The site on this bacterial HMA domain-containing protein poses a problem of shape and polarity. It is mostly helical, with isoleucines and small alanines lying among histidine, glutamine and lysine side chains. A binder has to cover the nonpolar surface without burying polar groups that have no partner.

Target: MGAEDYQILTASAMQNILVFKTNIQSEGDLHIVKQIMCAIGIEDWNVDRKDIDCVLRVVSNEFSETQMIAHVTAAGFVCEELE

The binder is an antibody Fv. Starting sequences: VH: DVQLQESGPSLVKPSQTLSLTCSVTGDTSTVGLLSWIRKFPGNRLEYMGYVYIDDITYYNPSLKSRISITRDTSKNQYYLDLNSVTTEDTATYYCANLSFNYWGQGTLVTVSA VL: DIVLTQSPATLSVTPGNSVSLSCRASQSVDDDLHWYQQKSHESPRLLIKYATERESGIPSRFSGSGSGTDFTLSINSVETEDFGMYFCQQDMINSVTFGGGTKLEIK

Co-folded model of the target and the binder:
């Protein structure tokens, strides 16, 4: 494994997982969320739509919880920190 | 309910910059991401690009960096600048929201000497 | 670029009859395919989103089907207000393209 590969693996291990309560539910909602995640550069995310809280999981080292709430609410969804 | 309305010049000379404004009124929270689309003579539609919050943008590669899309959050206005226009940029220009279920009325821009 | 090919280019129909409009994608777009109506001097009107989901306020005579590369817009019992242009559109990530349109006209 080269030095570049080691640095890439080390950086990936330090990623943060952010979780939110949302109202993302329909297939259409997921498409909108996919567009927004692409626009802001987030590739690793999912929504558990079977959960009563419609939990959104986002892996990002670049965004705070506050910034993520702003982006998700600007797309037209309810988004709150999940404690 | 949201309303979108395009405004700007109807005639632009070749080599100039085409500048348009999209004004948003009503429930501005339903816009999300603001897109520009144009329709050429002959009914061909072309997606031009979008702007989102925090000035995140996407531009159609076919416009080769001639395009700039910006916004003024305090005015709920979005702007399209298209540089170095030619007669091939003659089209009706539309703005539309994220879901493409709200469109402006469209504004015809003619590029002619 | 994903090319959307609509056929036929023009479709003449007597009001009351049903029609189907075709949109074919050059590569799979999954269900990211949407349909619009545009009448003369009007803005596009979203009819069907995500291949099959009718937009709010759109009459039930409009329906969409298909996935992947082959998509169909069906209009059951065409009414006089339905004449105009119909466009398909795809929006796979950072790639938004429109079909060339089908003109629906009175026979």
């Amino acid at each position: 494994m080269g030095a570049e590969d080691y640095q890439i693996l080390t950086a990936s291990a330090m990623q943060n997982i952010l979780v939110f309560k949302t109202n993302i539910q329909s297939e259409g909602d997921l498409h909108i969320v996919k567009q927004i995640m692409c626009a802001i550069g987030i590739e690793d995310w999912n929504v558990d739509r079977k959960d009563i809280d419609c939990v959104l999981r986002v892996v990002s080292n670049e965004f705070s919880e506050t910034q993520m709430i702003a982006h998700v609410t600007a797309a037209g969804f309810v988004c709150e920190e999940l404690e | 309910d949201v309303q979108l309305q395009e405004s700007g010049p109807s005639l632009v000379k070749p080599s100039q910059t085409l500048s348009l404004t999209c004004s948003v009124t009503g429930d501005t929270s339903t816009v999300g991401l603001l897109s520009w689309i144009r329709k050429f003579p002959g009914n061909r539609l072309e997606y031009m690009g979008y702007v989102y919050i925090d000035d995140i943008t996407y531009y159609n590669p076919s416009l080769k960096s001639r395009i700039s899309i910006t916004r003024d959050t305090s005015k709920n206005q979005y702007y399209l600048d298209l540089n170095s226009v030619t007669t091939e940029d003659t089209a009706t220009y539309y703005c539309a929201n994220l879901s493409f279920n709200y469109w402006g009325q469209g504004t015809l821009v003619t590029v002619s000497a | 670029d994903i090319v959307l090919t609509q056929s036929p280019a023009t479709l003449s129909v007597t009001p009351g009859n049903s029609v189907s409009l075709s949109c074919r994608a050059s590569q799979s777009v999954d269900d990211d395919l949407h349909w619009y109506q545009q009448k003369s001097h009007e803005s596009p009107r979203l009819l069907i989103k995500y291949a099959t989901e009718r937009e709010s306020g759109i009459p039930s005579r409009f329906s969409g089907s298909g996935s992947g590369t082959d998509f169909t817009l069906s209009i059951n019992s065409v009414e006089t207000e339905d004449f105009g242009m119909y466009f398909c559109q795809q929006d796979m990530i950072n790639s938004v393209t429109f079909g060339g349109g089908t003109k629906l006209e009175i026979k």

All structures and effects described here come from computational prediction, and none is measured. Residues are numbered sequentially along each chain, with no antibody numbering scheme. Each trial makes its swaps on the template, the best design so far.

At the start, heavy CDR-H2 lies across target A39, I40, H71 and A74, while heavy CDR-H3 meets target I32 and I36. The light chain reaches target H31, Q35 and C38.

## Trial 1: light 32

With light D32H in place, the target is predicted to be engaged far worse than by the template. The CDR-L1 aspartate grazes target H31 and K34, whereas the histidine variant cannot be placed reliably. A negative charge may suit the neighborhood of a lysine and a histidine better than a bulkier, mostly neutral ring. The starting design remains the template.

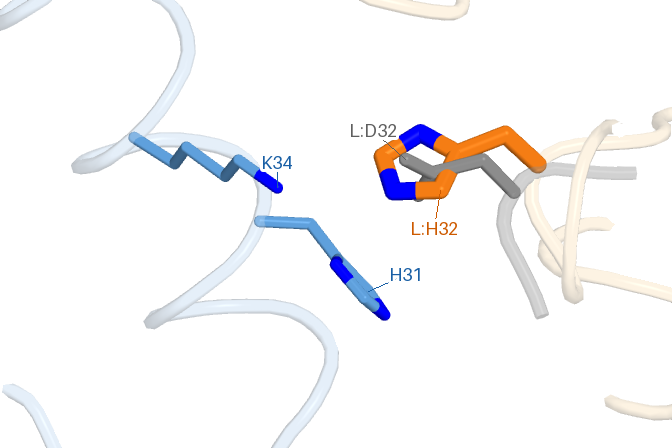
Light D32H beside target H31 and K34, with the old side chain gray, the new one orange and target residues blue. The close-ups each come from a single predicted structure, whose polar contacts are dashed; the discussion ignores those that don't recur across predictions.

## Trial 2: heavy 29 and 56

Note on heavy S29D+I56L: the pair greatly weakens predicted affinity. Heavy S29 skims target A74 and G76, and heavy I56 rests against target I40. The variant has no dependable pose. Either the added charge or the shifted side-chain branch could spoil the fit, and neither swap is kept.

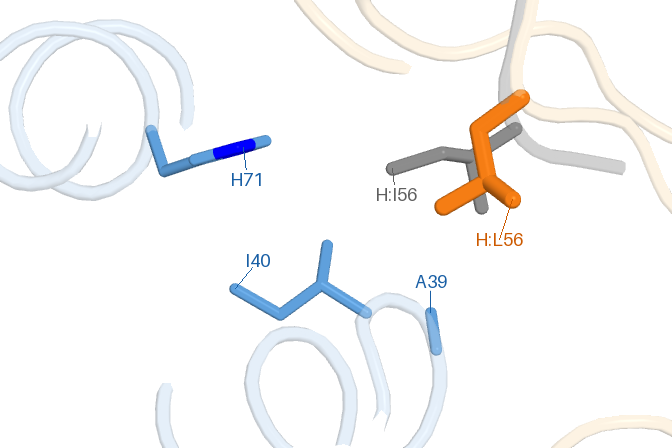
Heavy I56L with target A39, I40 and H71.

## Trial 3: heavy 50 and 54

Heavy Y50N+D54V appears strongly detrimental to modelled binding. In the template, heavy Y50 covers target A39, and heavy D54 lies against target H71 and hydrogen-bonds to it. The variant's placement is uncertain. Asparagine offers less surface than tyrosine and valine has no hydrogen-bonding side chain, so both may contribute. The template stands.

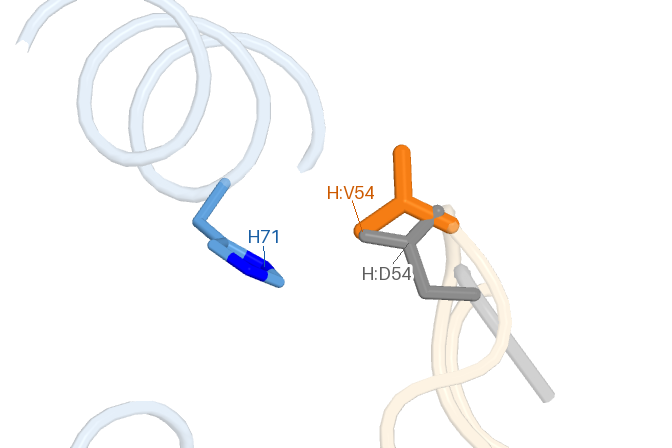
Heavy D54V beside target H71.

## Trial 4: heavy 98

With heavy L98R in place, computed engagement is worse than the template's. The CDR-H3 leucine sits against target I32 and I36, and the arginine variant finds no clear binding position. A charged group is probably costly to bury against these hydrocarbon side chains. Leucine stays.

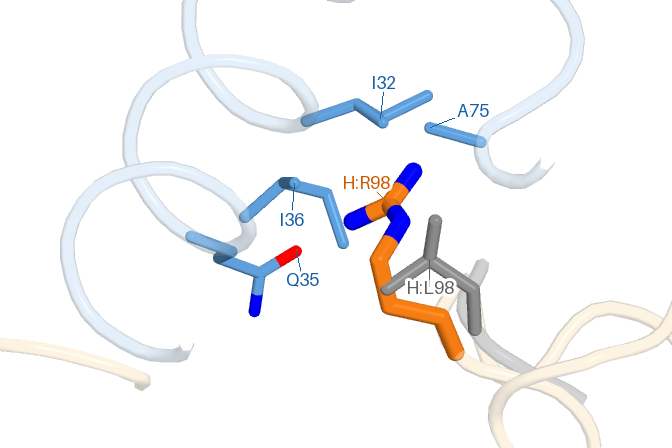
Heavy L98R laid onto the earlier design's pose, with target I32, Q35, I36 and A75.

## Trial 5: heavy 30 and 33

Note on heavy T30S+L33F: the pair improves predicted affinity. In CDR-H1, heavy L33 only brushes target I36, but phenylalanine spreads over target Q35, I36 and A39, while heavy Y50 gives up its contact with that alanine. Heavy T30 has no steady partner, and serine just reaches target G76. The ring's wider coverage is a plausible cause, though the swaps are not separated. Both enter the template.

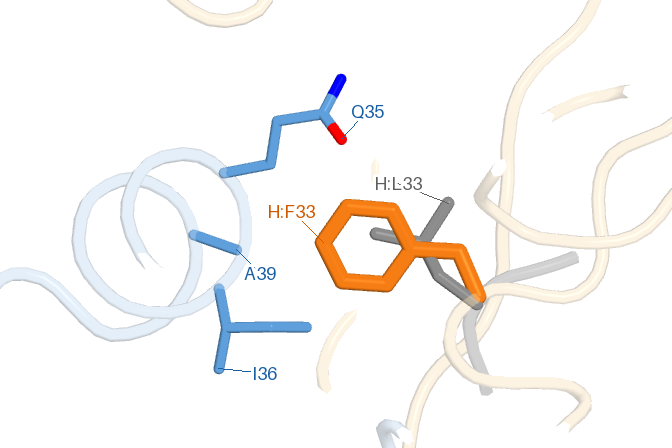
Heavy L33F with target Q35, I36 and A39.

## Trial 6: heavy 54

Heavy D54Q appears highly detrimental to computed binding. Aspartate hydrogen-bonds to target H71, whereas glutamine holds no lasting contact, and heavy L98 also loses target I36. Glutamine can form hydrogen bonds too, so aspartate's shorter reach or its charge may be what matters. The swap is dropped.

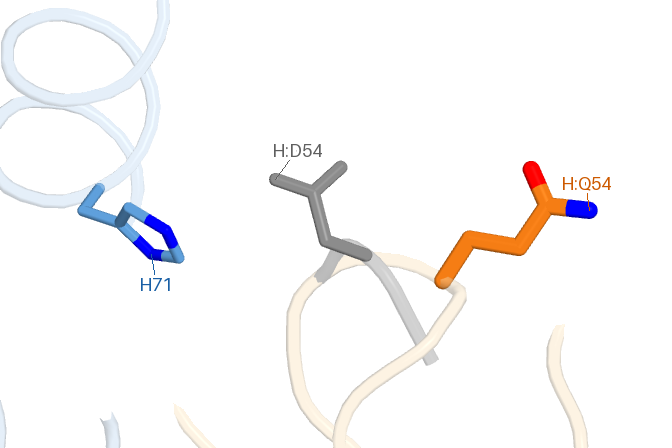
Heavy D54Q beside target H71.

## Trial 7: heavy 33 and 53

With heavy F33T+I53Y in place, the target is expected to be held far less well than by the template. Heavy F33 covers target Q35, I36 and A39, and heavy I53 fits against target A70, H71 and A74. No trustworthy complex emerges for the variant. Threonine may underfill the first patch, or tyrosine may crowd the second. Neither is kept.

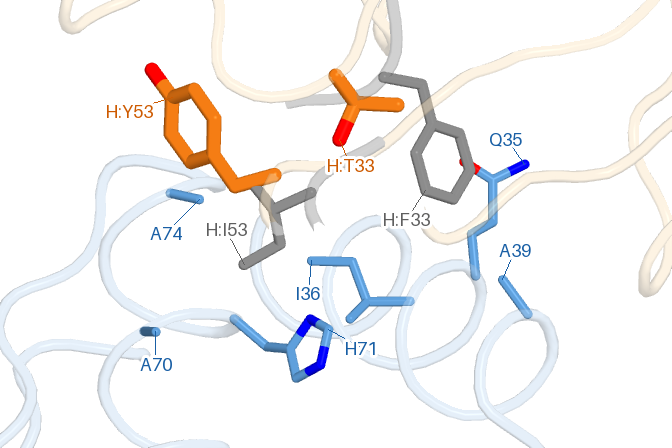
Heavy F33T+I53Y with target Q35, I36, A39, A70, H71 and A74.

## Trial 8: heavy 54

Note on heavy D54M: predicted affinity falls sharply. Methionine cannot reproduce aspartate's hydrogen bond to target H71, and the variant's pose is unresolved. Together with the glutamine result, and consistent with the paired valine swap, this suggests a preference for a short acidic side chain. Aspartate stays.

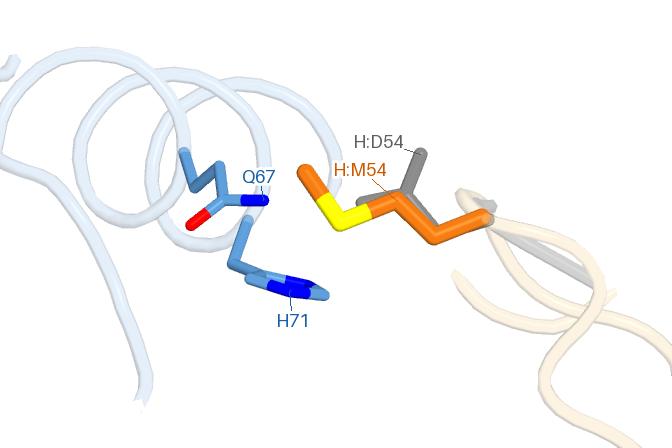
Heavy D54M with target Q67 and H71.

## Trial 9: heavy 52 and light 94

Heavy Y52L + light N94A appears very damaging to modelled binding. Heavy Y52 lies against target I36, H71 and A74 and hydrogen-bonds to the histidine's backbone, while light N94 only skims target C38 and A39. The variant cannot be positioned with confidence. Losing the broad ring seems the likelier cause, but the light swap may share the cost. The template is unchanged.

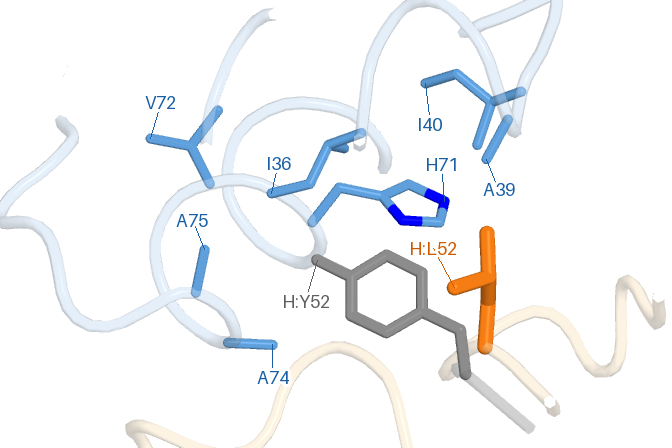
Heavy Y52L amid target I36, A39, I40, H71, V72, A74 and A75.

## Trial 10: heavy 98

With heavy L98M in place, the target is predicted to be engaged better than by the template. Leucine contacts target I32 and I36, whereas methionine contacts target I32 and Q35, and light I93 gains target K34. An unbranched, flexible side chain may follow the helix more closely while staying nonpolar, unlike arginine. Heavy M98 joins the template.

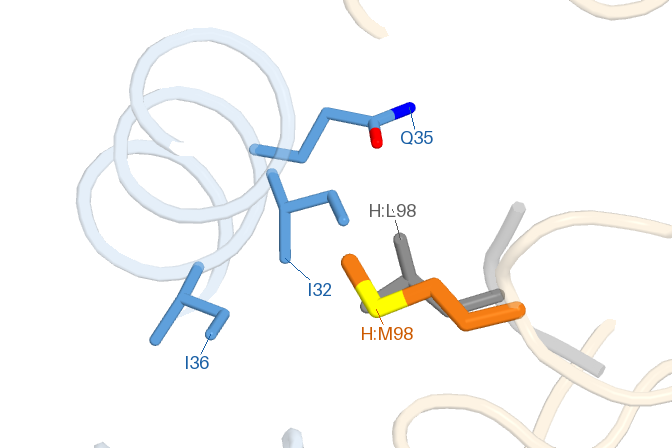
Heavy L98M with target I32, Q35 and I36.

## Trial 11: light 93

Note on light I93Y: predicted affinity stays about as it is. The CDR-L3 isoleucine leans on target K34 and C38, while tyrosine makes no persistent contact. The contacts do not explain why this loss is tolerated, and the position may simply contribute little. The template keeps isoleucine.

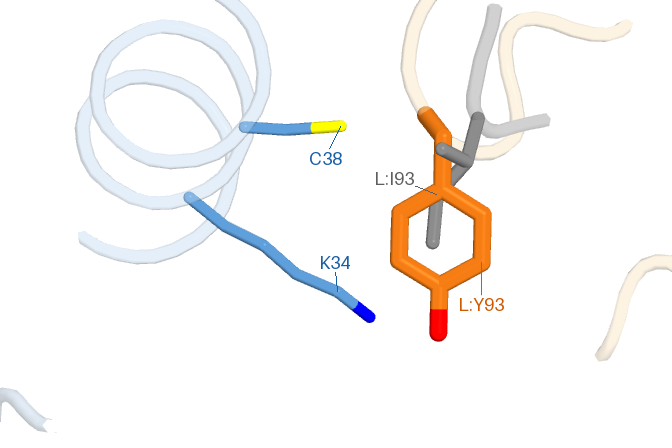
Light I93Y with target K34 and C38.

## Trial 12: heavy 52

Heavy Y52F appears beneficial to computed binding. The ring still meets target I36, H71 and A74, but the hydrogen bond to the target H71 backbone disappears, and heavy D54 no longer presses against that histidine. Lost contacts alone do not explain a gain. Possibly the hydroxyl costs more to strip of water than its bond repays. Heavy F52 is carried forward.

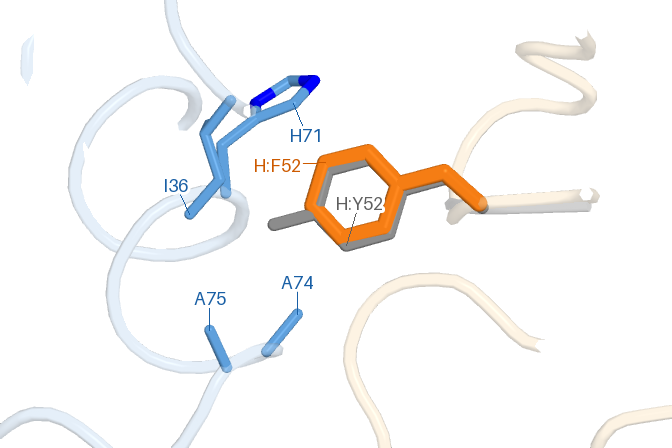
Heavy Y52F with target I36, H71, A74 and A75.

## Trial 13: heavy 32 and 52

With heavy G32E+F52Y in place, modelled engagement is far poorer than the template's. Heavy G32 forms a backbone-to-backbone hydrogen bond with target A74, which the heavy F52 ring also touches. The variant has no reliable pose. Tyrosine undoes the previous gain, and glutamate probably adds a penalty by bringing bulk and charge where the backbones meet. Both swaps are dropped.

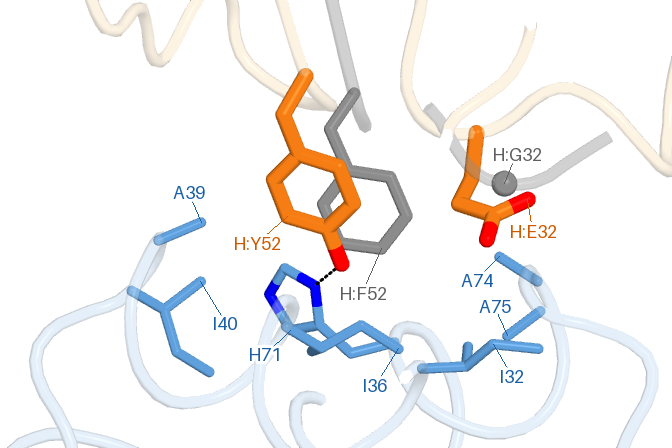
Heavy G32E+F52Y with target I32, I36, A39, I40, H71, A74 and A75.

## Trial 14: heavy 30 and 99

Note on heavy S30F+S99L: the pair weakens expected affinity. Heavy S30 lightly touches target A74, A75 and G76, and phenylalanine there finds no stable partner. At heavy 99, leucine turns a glancing contact with target I32 into a close one. An exposed ring or a disturbed CDR-H3 could outweigh that contact. Both serines stay.

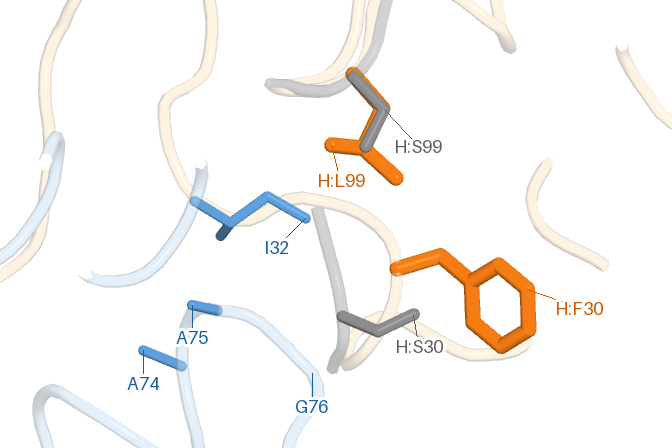
Heavy S30F+S99L with target I32, A74, A75 and G76.

## Trial 15: heavy 32

Heavy G32V appears severely detrimental to predicted binding. Glycine bonds to the backbone of target A74, and with valine the complex becomes uncertain. As glutamate also suggests, this close approach may leave little room for a side chain, or need a backbone shape that glycine adopts most easily. Glycine stays.

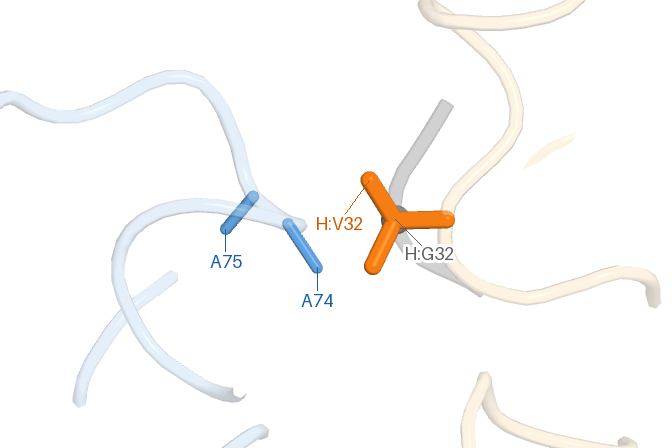
Heavy G32V with target A74 and A75.

## Trial 16: heavy 99

With heavy S99D in place, the target is computed to be engaged worse than by the template. Serine and aspartate both just graze target I32, so the contacts do not account for the difference. A charge beside that nonpolar residue may be unfavorable, or the loop may prefer a smaller side chain. The template stands.

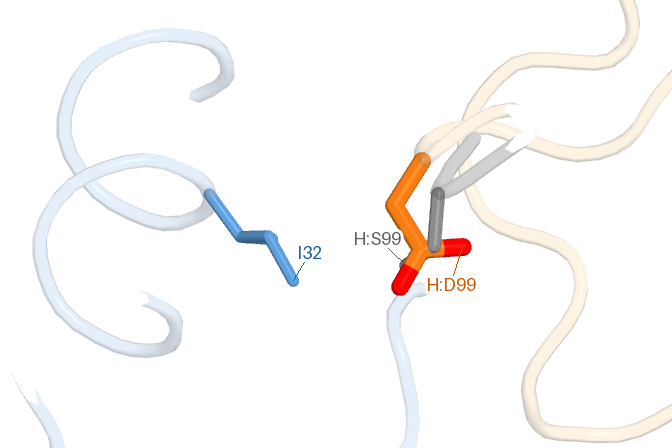
Heavy S99D beside target I32.

## Trial 17: heavy 53

Note on heavy I53Q: it greatly weakens predicted affinity. Glutamine keeps isoleucine's contacts with target A70, H71 and A74 and adds hydrogen bonds to target H71 and the target A70 backbone. Light D91 also gains a bond to target Q35, but heavy F33 loses target I36. The new bonds may fail to repay burying an amide and loosening the nonpolar fit. Isoleucine stays.

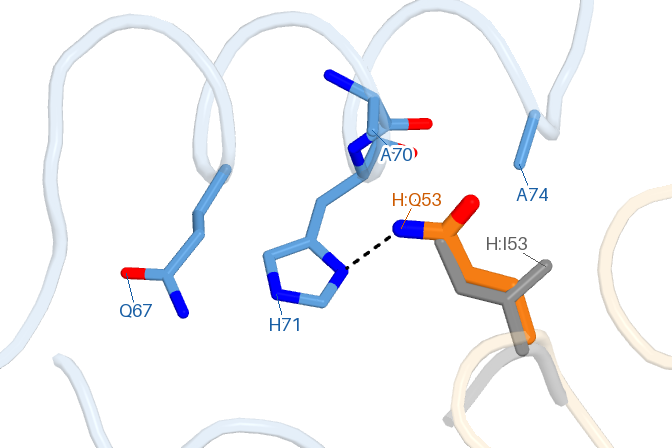
Heavy I53Q with target Q67, A70, H71 and A74.

## Trial 18: heavy 52 and 98

Heavy F52Y+M98A appears strongly detrimental to modelled binding. In this template heavy M98 spans target I32, Q35 and I36, and alanine holds none of them. Tyrosine regains its bond to the target H71 backbone but no longer rests against that residue. Heavy G32 loses its bond to target A74, and heavy F33 and I56 both lose target A39. The drop exceeds what reversing trial 12 would suggest, so methionine probably helps seat the wider interface. Neither swap is kept.

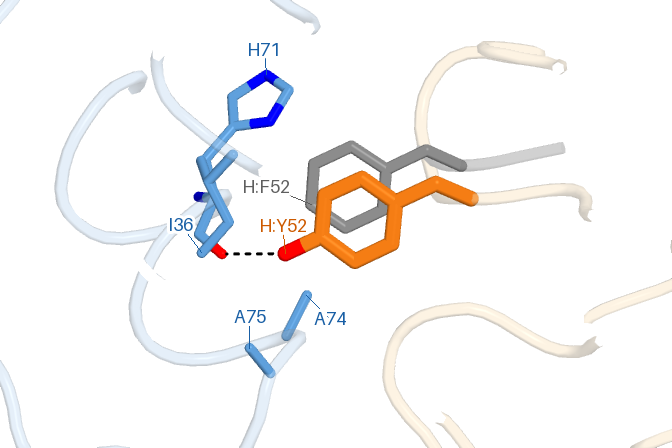
Heavy F52Y with target I36, H71, A74 and A75.

## The resulting design

The best design comes from trial 12 and carries heavy T30S+L33F+Y52F+L98M, with the light chain unchanged. It is predicted to bind far better than the start, and its interface is modelled with confidence.

Final sequences: VH: DVQLQESGPSLVKPSQTLSLTCSVTGDTSSVGFLSWIRKFPGNRLEYMGYVFIDDITYYNPSLKSRISITRDTSKNQYYLDLNSVTTEDTATYYCANMSFNYWGQGTLVTVSA VL: DIVLTQSPATLSVTPGNSVSLSCRASQSVDDDLHWYQQKSHESPRLLIKYATERESGIPSRFSGSGSGTDFTLSINSVETEDFGMYFCQQDMINSVTFGGGTKLEIK

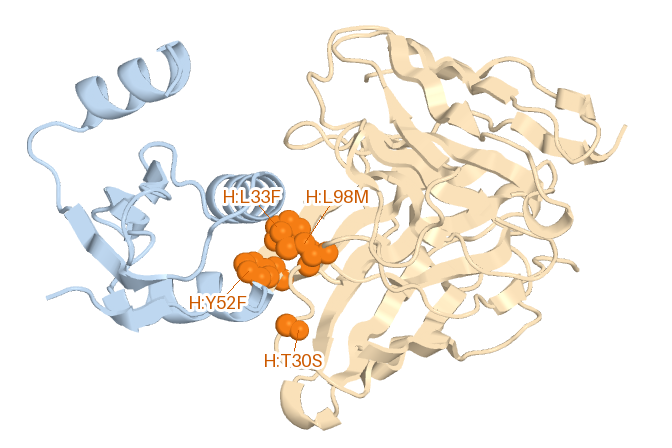
The whole final complex, with the target pale blue, the binder pale orange and side chains that differ from the start as orange spheres.

## What this target wants

The predictions favor a nonpolar heavy-chain core fitted closely to the helices. Phenylalanine at heavy 33, gained together with heavy S30, covers target Q35, I36 and A39. At heavy 52, a ring without a hydroxyl bridges target I36, H71 and A74. Isoleucine suits heavy 53 against target A70, H71 and A74, and flexible methionine suits heavy 98 along target I32, Q35 and I36. Heavy I56, changed only in a pair, covers target A39 and I40.

Around that core, they favor glycine at heavy 32 for the backbone bond to target A74, serine at heavy 99, and aspartate at light 32, which hydrogen-bonds to target H31 in the final model. Aspartate is also preferred at heavy 54, although its contact with target H71 is not prominent in that model. Light Y50, never varied, meets target G28 and H31, while light 93 tolerates tyrosine.

The predictions argue against adding bulk at heavy 32, replacing the aspartates at light 32 or heavy 54, putting a charged or very small side chain at heavy 98, and trading nonpolar fit at heavy 52 or 53 for extra hydrogen bonds.